Mutating a minibinder against a DUF433 protein

The target was a DUF433 domain-containing protein from Cyanophyceae.

Target sequence: MSTTLTDIGTLIVSTPGICGGRPRITGTRMSVMSIAIDYNAGMTVEEILQEFPHLNLGQIYAALTYYHVNKFSIDQEITAYYEECDRLEKEQLNSLLASALKTKINPLLYKNKGVKDSSKN

Starting binder: MIKEKVKKIVKRIESLAEKFEPEDSIELILFIKYMLRKYKKEYPKLYKLAYKEAKKRLIKKYQ

A model of the two together, with the target as the first chain:
């Protein structure tokens, strides 16, 4: 009976409502996805440990092992995350562009802002 | 000039992070890396400085 040794499978957990249910290092909010992103960007395990000194080598290797065993699923999570980031960037750009066009085209609307937009009332 | 460029980049990241509303420091770190991804290969010094500054300013909010 070996109750003092860690089963490496217990180092990764998925919990509904935490990190969107994505696999994470047990006891942390560090998702397998975030470790995989750093690794795929060329970071060494030692560099990852230096950036996240609350982690240990066993946790990082468990996340990378989990990633490589479940690569298709984790790669889908990475893609979904990047698509969401890209969407948010585009929304901000579109909002800034729309504001610039209103200021450029309709300076009277800008001048009358203190009264109200009466053109539609 | 690099200090001023770092300030502008970090201010942009801060603005988007407020709209993105990351749930924790890990999501924030991922977002910072995403925003800086285009600088990593061509401007590695700018990337490192901007990443360090963005972490310093934004992680404080998440403790």
């Amino acid at each position: 009976m070996s109750t003092t040794l860690t089963d490496i499978g217990t180092l990764i957990v998925s919990t509904p409502g935490i990190c969107g249910g994505r696999p994470r290092i047990t006891g942390t909010r560090m998702s397998v996805m975030s470790i995989a992103i750093d690794y795929n960007a060329g970071m060494t395990v030692e560099e990852i440990l230096q950036e996240f000194p609350h982690l240990n080598l066993g946790q990082i290797y468990a996340a990378l092992t989990y990633y490589h065993v479940n690569k298709f699923s984790i790669d889908q999570e990475i893609t979904a995350y990047y698509e969401e980031c890209d969407r948010l960037e585009k929304e901000q750009l579109n909002s800034l562009l729309a504001s610039a066009l209103k200021t450029k085209i309709n300076p009277l609307l800008y001048k009358n802002k203190g009264v109200k937009d009466s053109s539609k009332n | 000039m690099i200090k001023e460029k770092v300030k502008k980049i970090v201010k942009r990241i801060e603005s988007l992070a407020e709209k993105f509303e990351p749930e924790d420091s890990i999501e924030l770190i991922l977002f910072i890396k995403y925003m800086l991804r285009k600088y990593k290969k061509e401007y590695p010094k700018l990337y490192k400085l901007a990443y360090k500054e963005a972490k310093k300013r934004l992680i404080k909010k998440y403790q």

None of these binders was made or assayed, so all structures and binding effects are predictions.

The first design applied Leu30Val + Lys40Met to the starting binder, the initial reference. Both sat on helix 2, where Leu30 lay against target Ser34, Ile37 and Tyr81, and Lys40 grazed target Ala41. Computed binding went down. No reliable binding mode emerged, leaving the cause unclear.

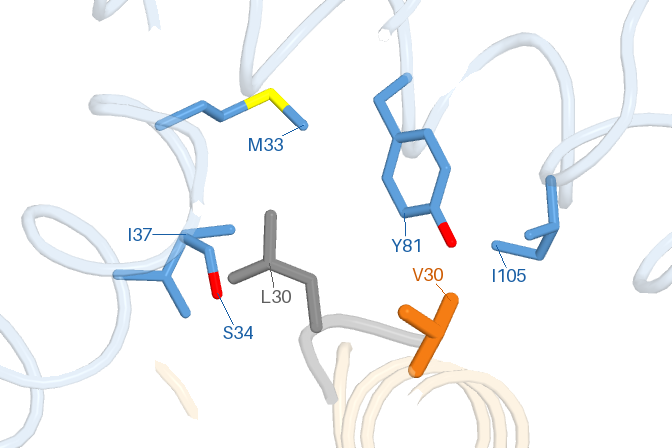
Leu30Val near target Ser34, Ile37 and Tyr81, with the old side chain gray, the new one orange and target residues blue. Dashes in these pictures mark polar contacts in a single prediction; only those that persist from model to model count as bonds in the text.

In Leu16Asp + Lys55Leu, the original leucine on helix 1 touched target Glu89 and Gln92, while the lysine on helix 3 formed a salt bridge with target Glu51. The predicted effect was negative. The binder could not be placed confidently, perhaps because it had gained an acid beside one glutamate and lost a positive charge beside another.

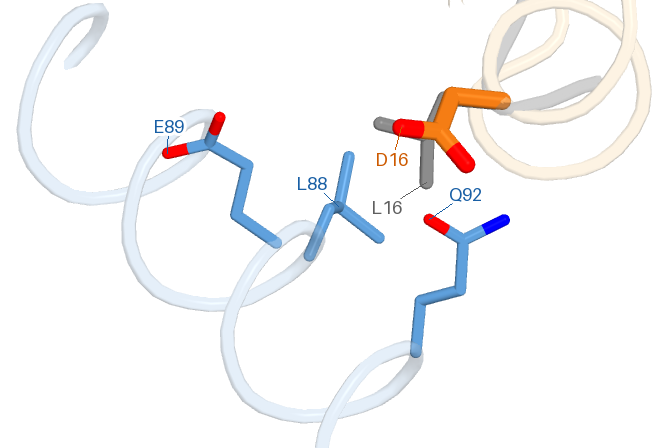
Leu16Asp overlaid on the reference pose, beside target Leu88, Glu89 and Gln92.

Leu16Tyr + Phe20Tyr + Met35Tyr changed Leu16 along with Phe20, which rested on target Tyr81 and Leu88, and Met35, which met target Glu89. This combination was computed to be unfavorable. Its placement was uncertain, and the added bulk and hydroxyls may have fitted poorly against the target helix.

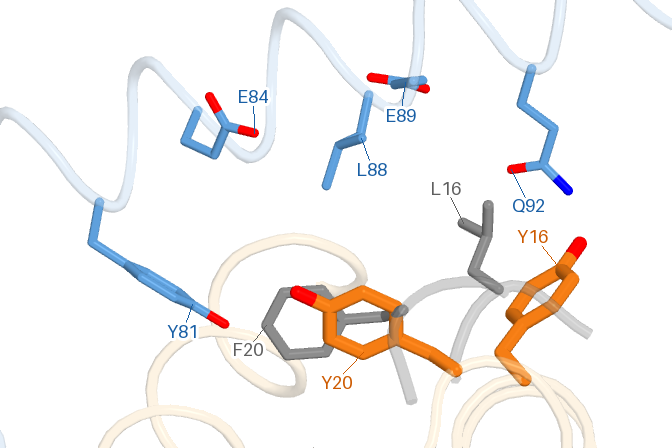
Phe20Tyr and Leu16Tyr with target Tyr81, Leu88, Glu89 and Gln92.

Next came Ile29Leu + Arg37Val on helix 2. Ile29 contacted target Phe52, and Arg37 only brushed target Glu89. Computed binding was about unchanged, and the reference stayed. The binder sat differently, with Leu29 on target Tyr81 and Val37 on target Glu89 and Gln92, so this said little about either mutation in the original orientation.

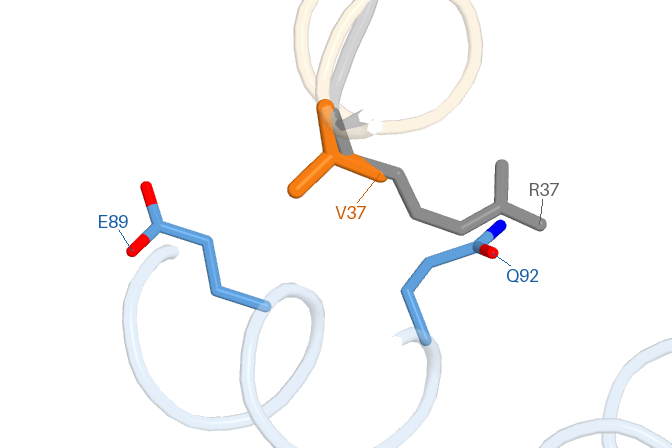
Arg37Val near target Glu89 and Gln92, with the old binder overlaid on the new pose.

Leu16Gln + Met35Ser replaced two nonpolar side chains that leaned on target Glu89. By the model, this design was less likely to bind. It had no well-defined position, possibly because polar replacements covered the carbon portions of target Glu89 and Gln92 less well.

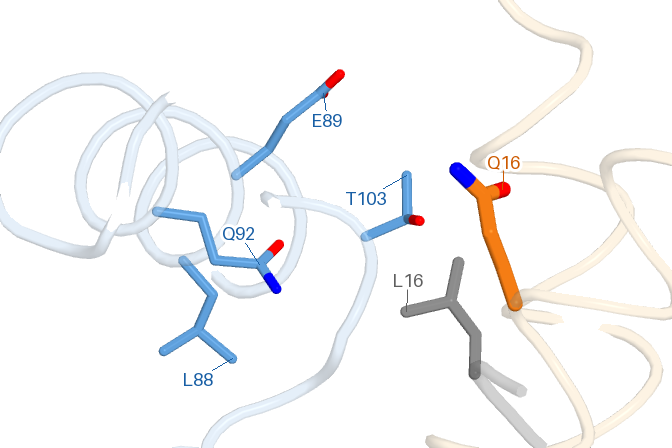
Leu16Gln beside target Leu88, Glu89 and Gln92.

Before Arg12Val + Phe20Tyr + Phe31Ile, Arg12 paired with target Glu89, Phe20 touched target Tyr81 and Leu88, and Phe31 contacted target Cys85 and made a backbone hydrogen bond to target Tyr81. The modelled interface deteriorated. No dependable contacts could be read; removing the salt bridge was one plausible cause.

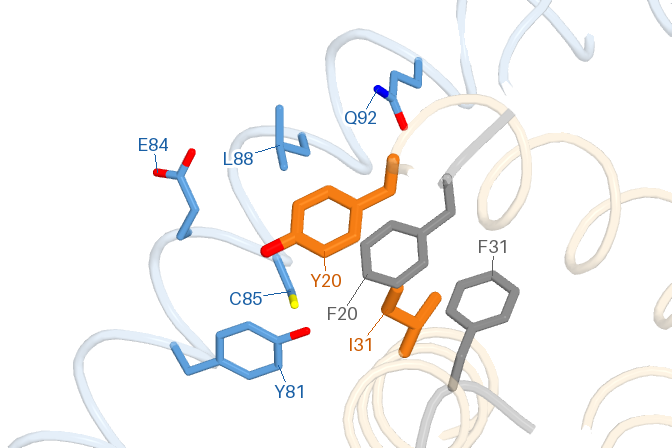
Phe20Tyr and Phe31Ile among target Tyr81, Glu84, Cys85 and Leu88.

Asp24Asn + Leu30Val altered a loop residue resting on target Arg29 and the leucine facing target Ser34, Ile37 and Tyr81. Computed binding went up, and this became the reference. Both new residues kept those partners. Binder Arg12, Leu16 and Phe20 gained packing with target Gln92, Leu88 and Glu84, respectively, while binder Tyr34 lost its hydrogen bond to the backbone of target Asp86. The smaller valine may have let helix 1 settle closer, with Lys40Met explaining the first design's result, but neither mutation was tried alone.

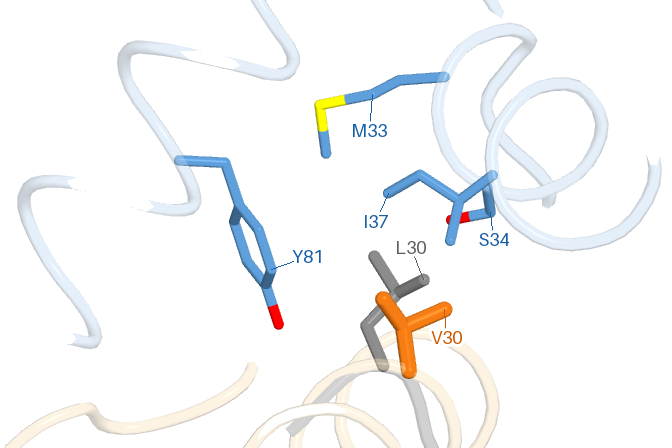
Leu30Val facing target Met33, Ser34, Ile37 and Tyr81.

Met1Ser + Leu28Ala changed the N-terminus and a helix 2 position, neither in steady contact with the target. The predicted effect was strongly positive, and both were carried forward. The new residues made no steady contacts either, so contacts did not explain the gain. An indirect effect on the binder's fold was possible.

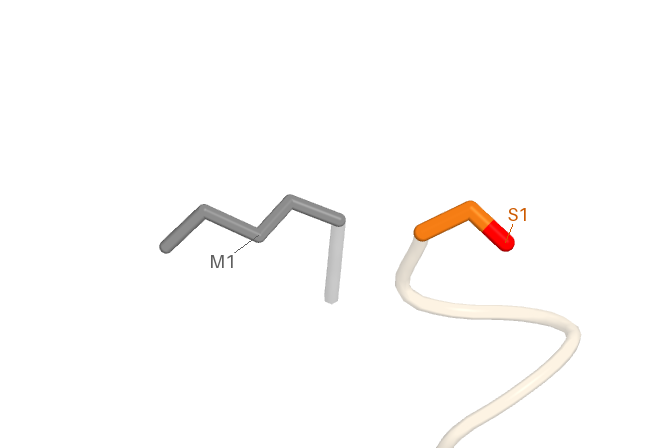
Met1Ser, with no target residue close enough to draw.

Phe20Met + Glu23Asp + Leu58Ile followed. Phe20 lay on target Tyr81, Glu84 and Leu88, loop residue Glu23 hydrogen-bonded to the backbone of target Cys19 and Gly20, and Leu58 on helix 3 had no steady target partner. Computed binding went down sharply. Met20 kept the same neighbors and Ile58 gained none, but Asp23 switched to a salt bridge with target Arg22. Backbone hydrogen bonds from binder Phe31 and Gln63 to target Tyr81 and Arg29 also disappeared. Aspartate, one carbon shorter than glutamate, may have been unable to reach the target loop's backbone.

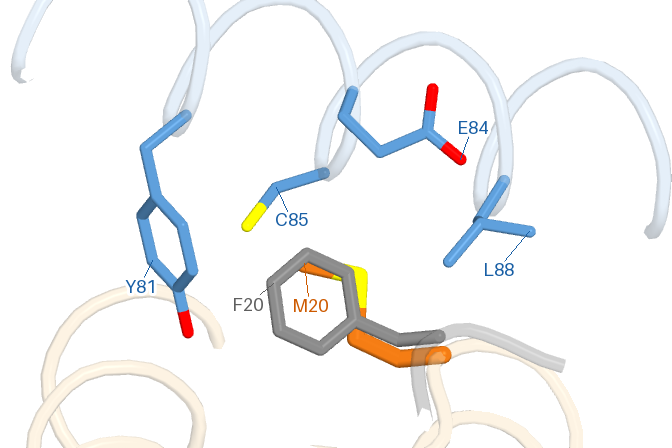
Phe20Met against target Tyr81, Glu84, Cys85 and Leu88.

Ile29Ala + Val30Leu + Met35Ile ran along helix 2. Ile29 touched target Phe52, Val30 target Ser34, Ile37 and Tyr81, and Met35 target Cys85 and Glu89. The set was computed to be highly unfavorable. Leu30 kept its partners, but Ala29 only grazed target Glu51, Ile35 lost target Cys85, and binder Tyr34 lost its packing with target Asp86. Thinner coverage of the target probably contributed.

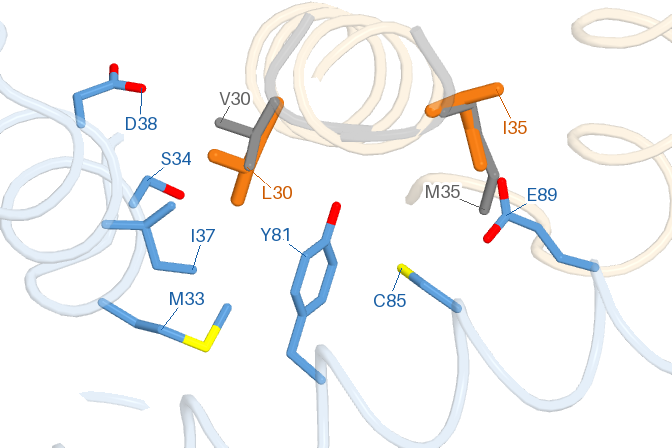
Val30Leu and Met35Ile with target Ser34, Ile37, Tyr81, Cys85 and Glu89.

For Arg12Lys + Ile26Val + Tyr51Phe, the arginine had engaged target Glu89 and Gln92, the isoleucine target Met30 and Phe52, and the helix 3 tyrosine had hydrogen-bonded to target Glu51. The modelled interface deteriorated severely. There was no trustworthy placement. Each mutation trimmed reach or hydrogen-bonding capacity, and those losses may have added up.

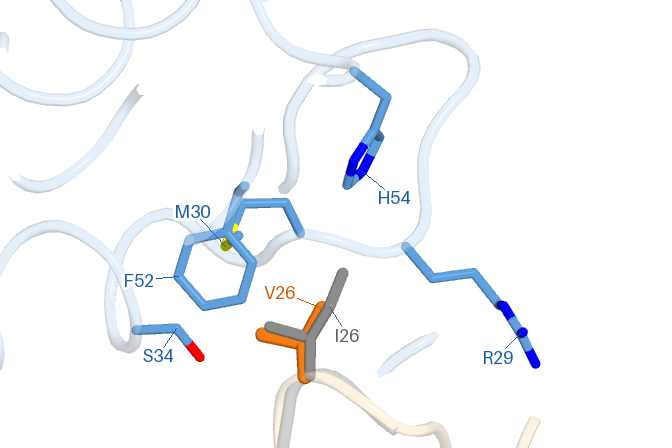
Ile26Val overlaid on the reference pose, near target Met30, Phe52 and His54.

Glu23Asp + Met35Ile revisited the glutamate at target Cys19 and Gly20 and the methionine at target Cys85 and Glu89. The model made this design much less likely to bind. Asp23 merely skimmed target Cys19 and Arg22, and Ile35 retained only target Glu89. Both positions appeared to need length, though their effects were not separated.

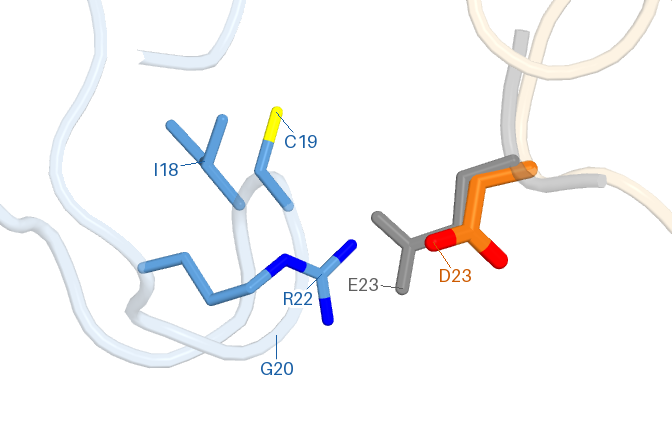
Glu23Asp beside target Ile18, Cys19, Gly20 and Arg22.

Glu23Asn + Arg37Val changed that same loop-binding glutamate and Arg37, which by now formed salt bridges with target Asp86 and Glu89. The predicted effect was strongly negative. No clear binding mode remained. Asparagine shared aspartate's short reach, and the arginine may have mattered more than when it hardly met the target.

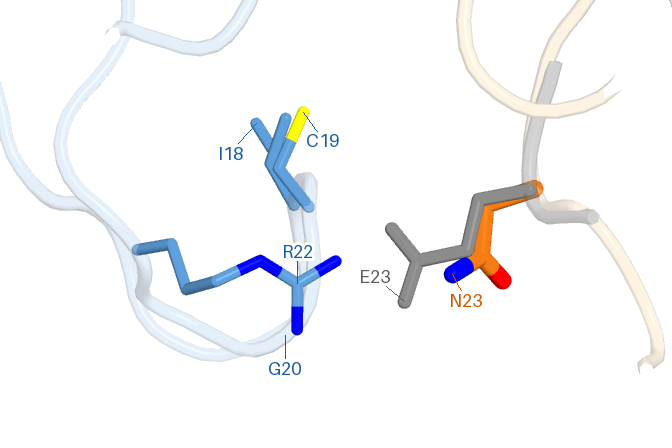
Glu23Asn overlaid on the reference pose, near target Cys19, Gly20 and Arg22.

With Glu23Met + Val30Leu, the mutated residues had faced target Cys19 and Gly20, and target Ser34, Ile37 and Tyr81, respectively. Computed binding fell steeply. The arrangement was uncertain; methionine presumably could not replace the carboxylate's hydrogen bonds, and leucine may have crowded its site.

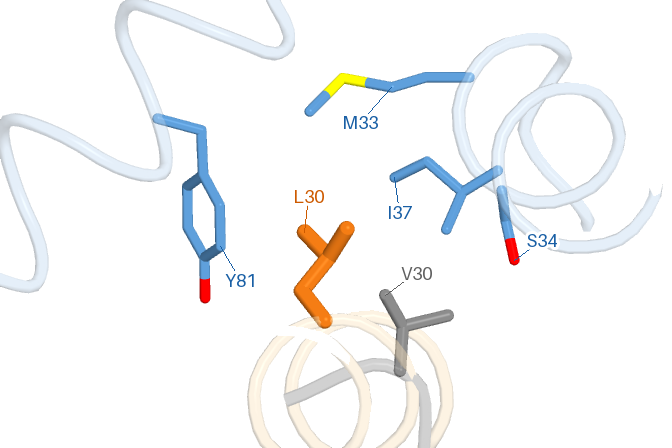
Val30Leu among target Met33, Ser34, Ile37 and Tyr81.

In Ile13Val + Phe20Met + Tyr34Gln, Ile13 on helix 1 had no steady target contact, and Phe20 covered target Tyr81, Glu84 and Leu88. Tyr34 touched target Tyr82, Cys85 and Asp86, hydrogen-bonding to the last. The modelled interface improved, and all three joined the reference. Val13 stayed clear of the target, Met20 kept its partners, and Gln34 retained target Tyr82 and Cys85 only. These contacts did not explain the gain, but the result suggested that Phe20Met was not the main problem in its earlier combination.

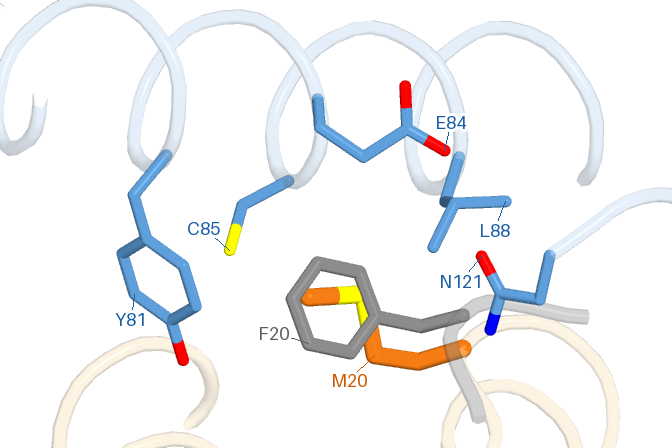
Phe20Met beside target Tyr81, Glu84 and Leu88.

Glu21Ser + Val30Asn involved a loop residue without a steady target partner and the valine resting on target Ser34 and Tyr81. The pair was computed to be very unfavorable. Ser21 made no steady contact, and binder Lys19 gained one with target Leu88. Asn30 hydrogen-bonded to target Ser34 but lost target Tyr81, suggesting that the polar bond did not repay the lost nonpolar packing.

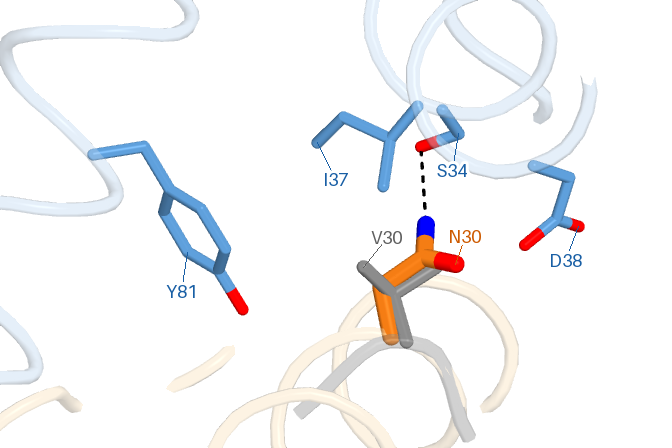
Val30Asn with target Ser34, Ile37, Asp38 and Tyr81.

Lys19Glu + Gln34Leu changed a helix 1 lysine that lightly touched target Leu88 and Glu91, and the glutamine against target Tyr82 and Cys85. By the model, binding became far less likely. The binder had no reliable placement. Repulsion from the acidic target helix was a plausible cause, although the leucine could also have contributed.

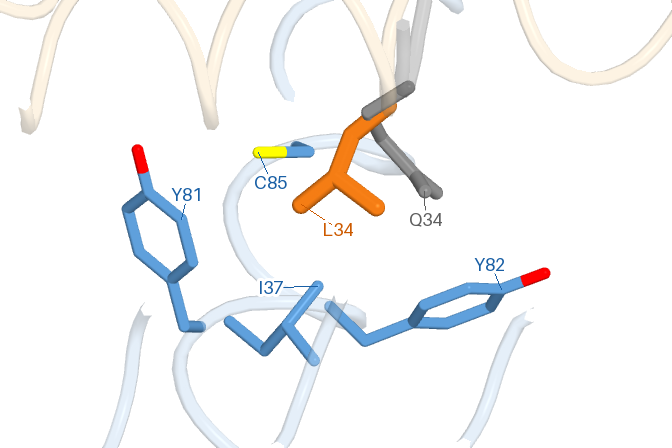
Gln34Leu near target Ile37, Tyr81, Tyr82 and Cys85.

The best design overall carried Met1Ser + Ile13Val + Phe20Met + Asp24Asn + Leu28Ala + Leu30Val + Tyr34Gln. Its interface was confidently modelled, and its computed binding was far above the starting binder's.

Final binder: SIKEKVKKIVKRVESLAEKMEPENSIEAIVFIKQMLRKYKKEYPKLYKLAYKEAKKRLIKKYQ

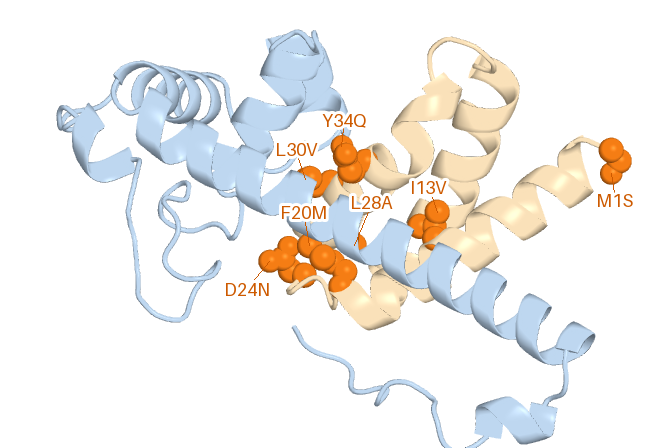
The final complex, with the target pale blue, the binder pale orange and the mutated side chains as orange spheres.

Against this target, the predictions favored nonpolar packing flanked by positive charges. Binder Leu16, Met20, Phe31 and Met35 covered the target helix from Tyr81 to Gln92, while binder Ile26 and Ile29 covered target Phe52. Among the salt bridges, binder Arg12 paired with target Glu89, binder Lys33 with target Asp38 and Glu51, and binder Arg37 with target Asp86 and Glu89. Binder Tyr51 added a hydrogen bond to target Glu51.

The predictions also favored a glutamate at binder position 23 to reach the backbone of target Cys19, a small nonpolar valine at 30, and Ser1 with Ala28 outside the interface. They disfavored designs with shorter or nonpolar residues at 23, leucine or asparagine at 30, polar residues at 16, replacements for Met35, or new acids facing the acidic target helix. Every design combined mutations, so these preferences for individual positions remained inferences.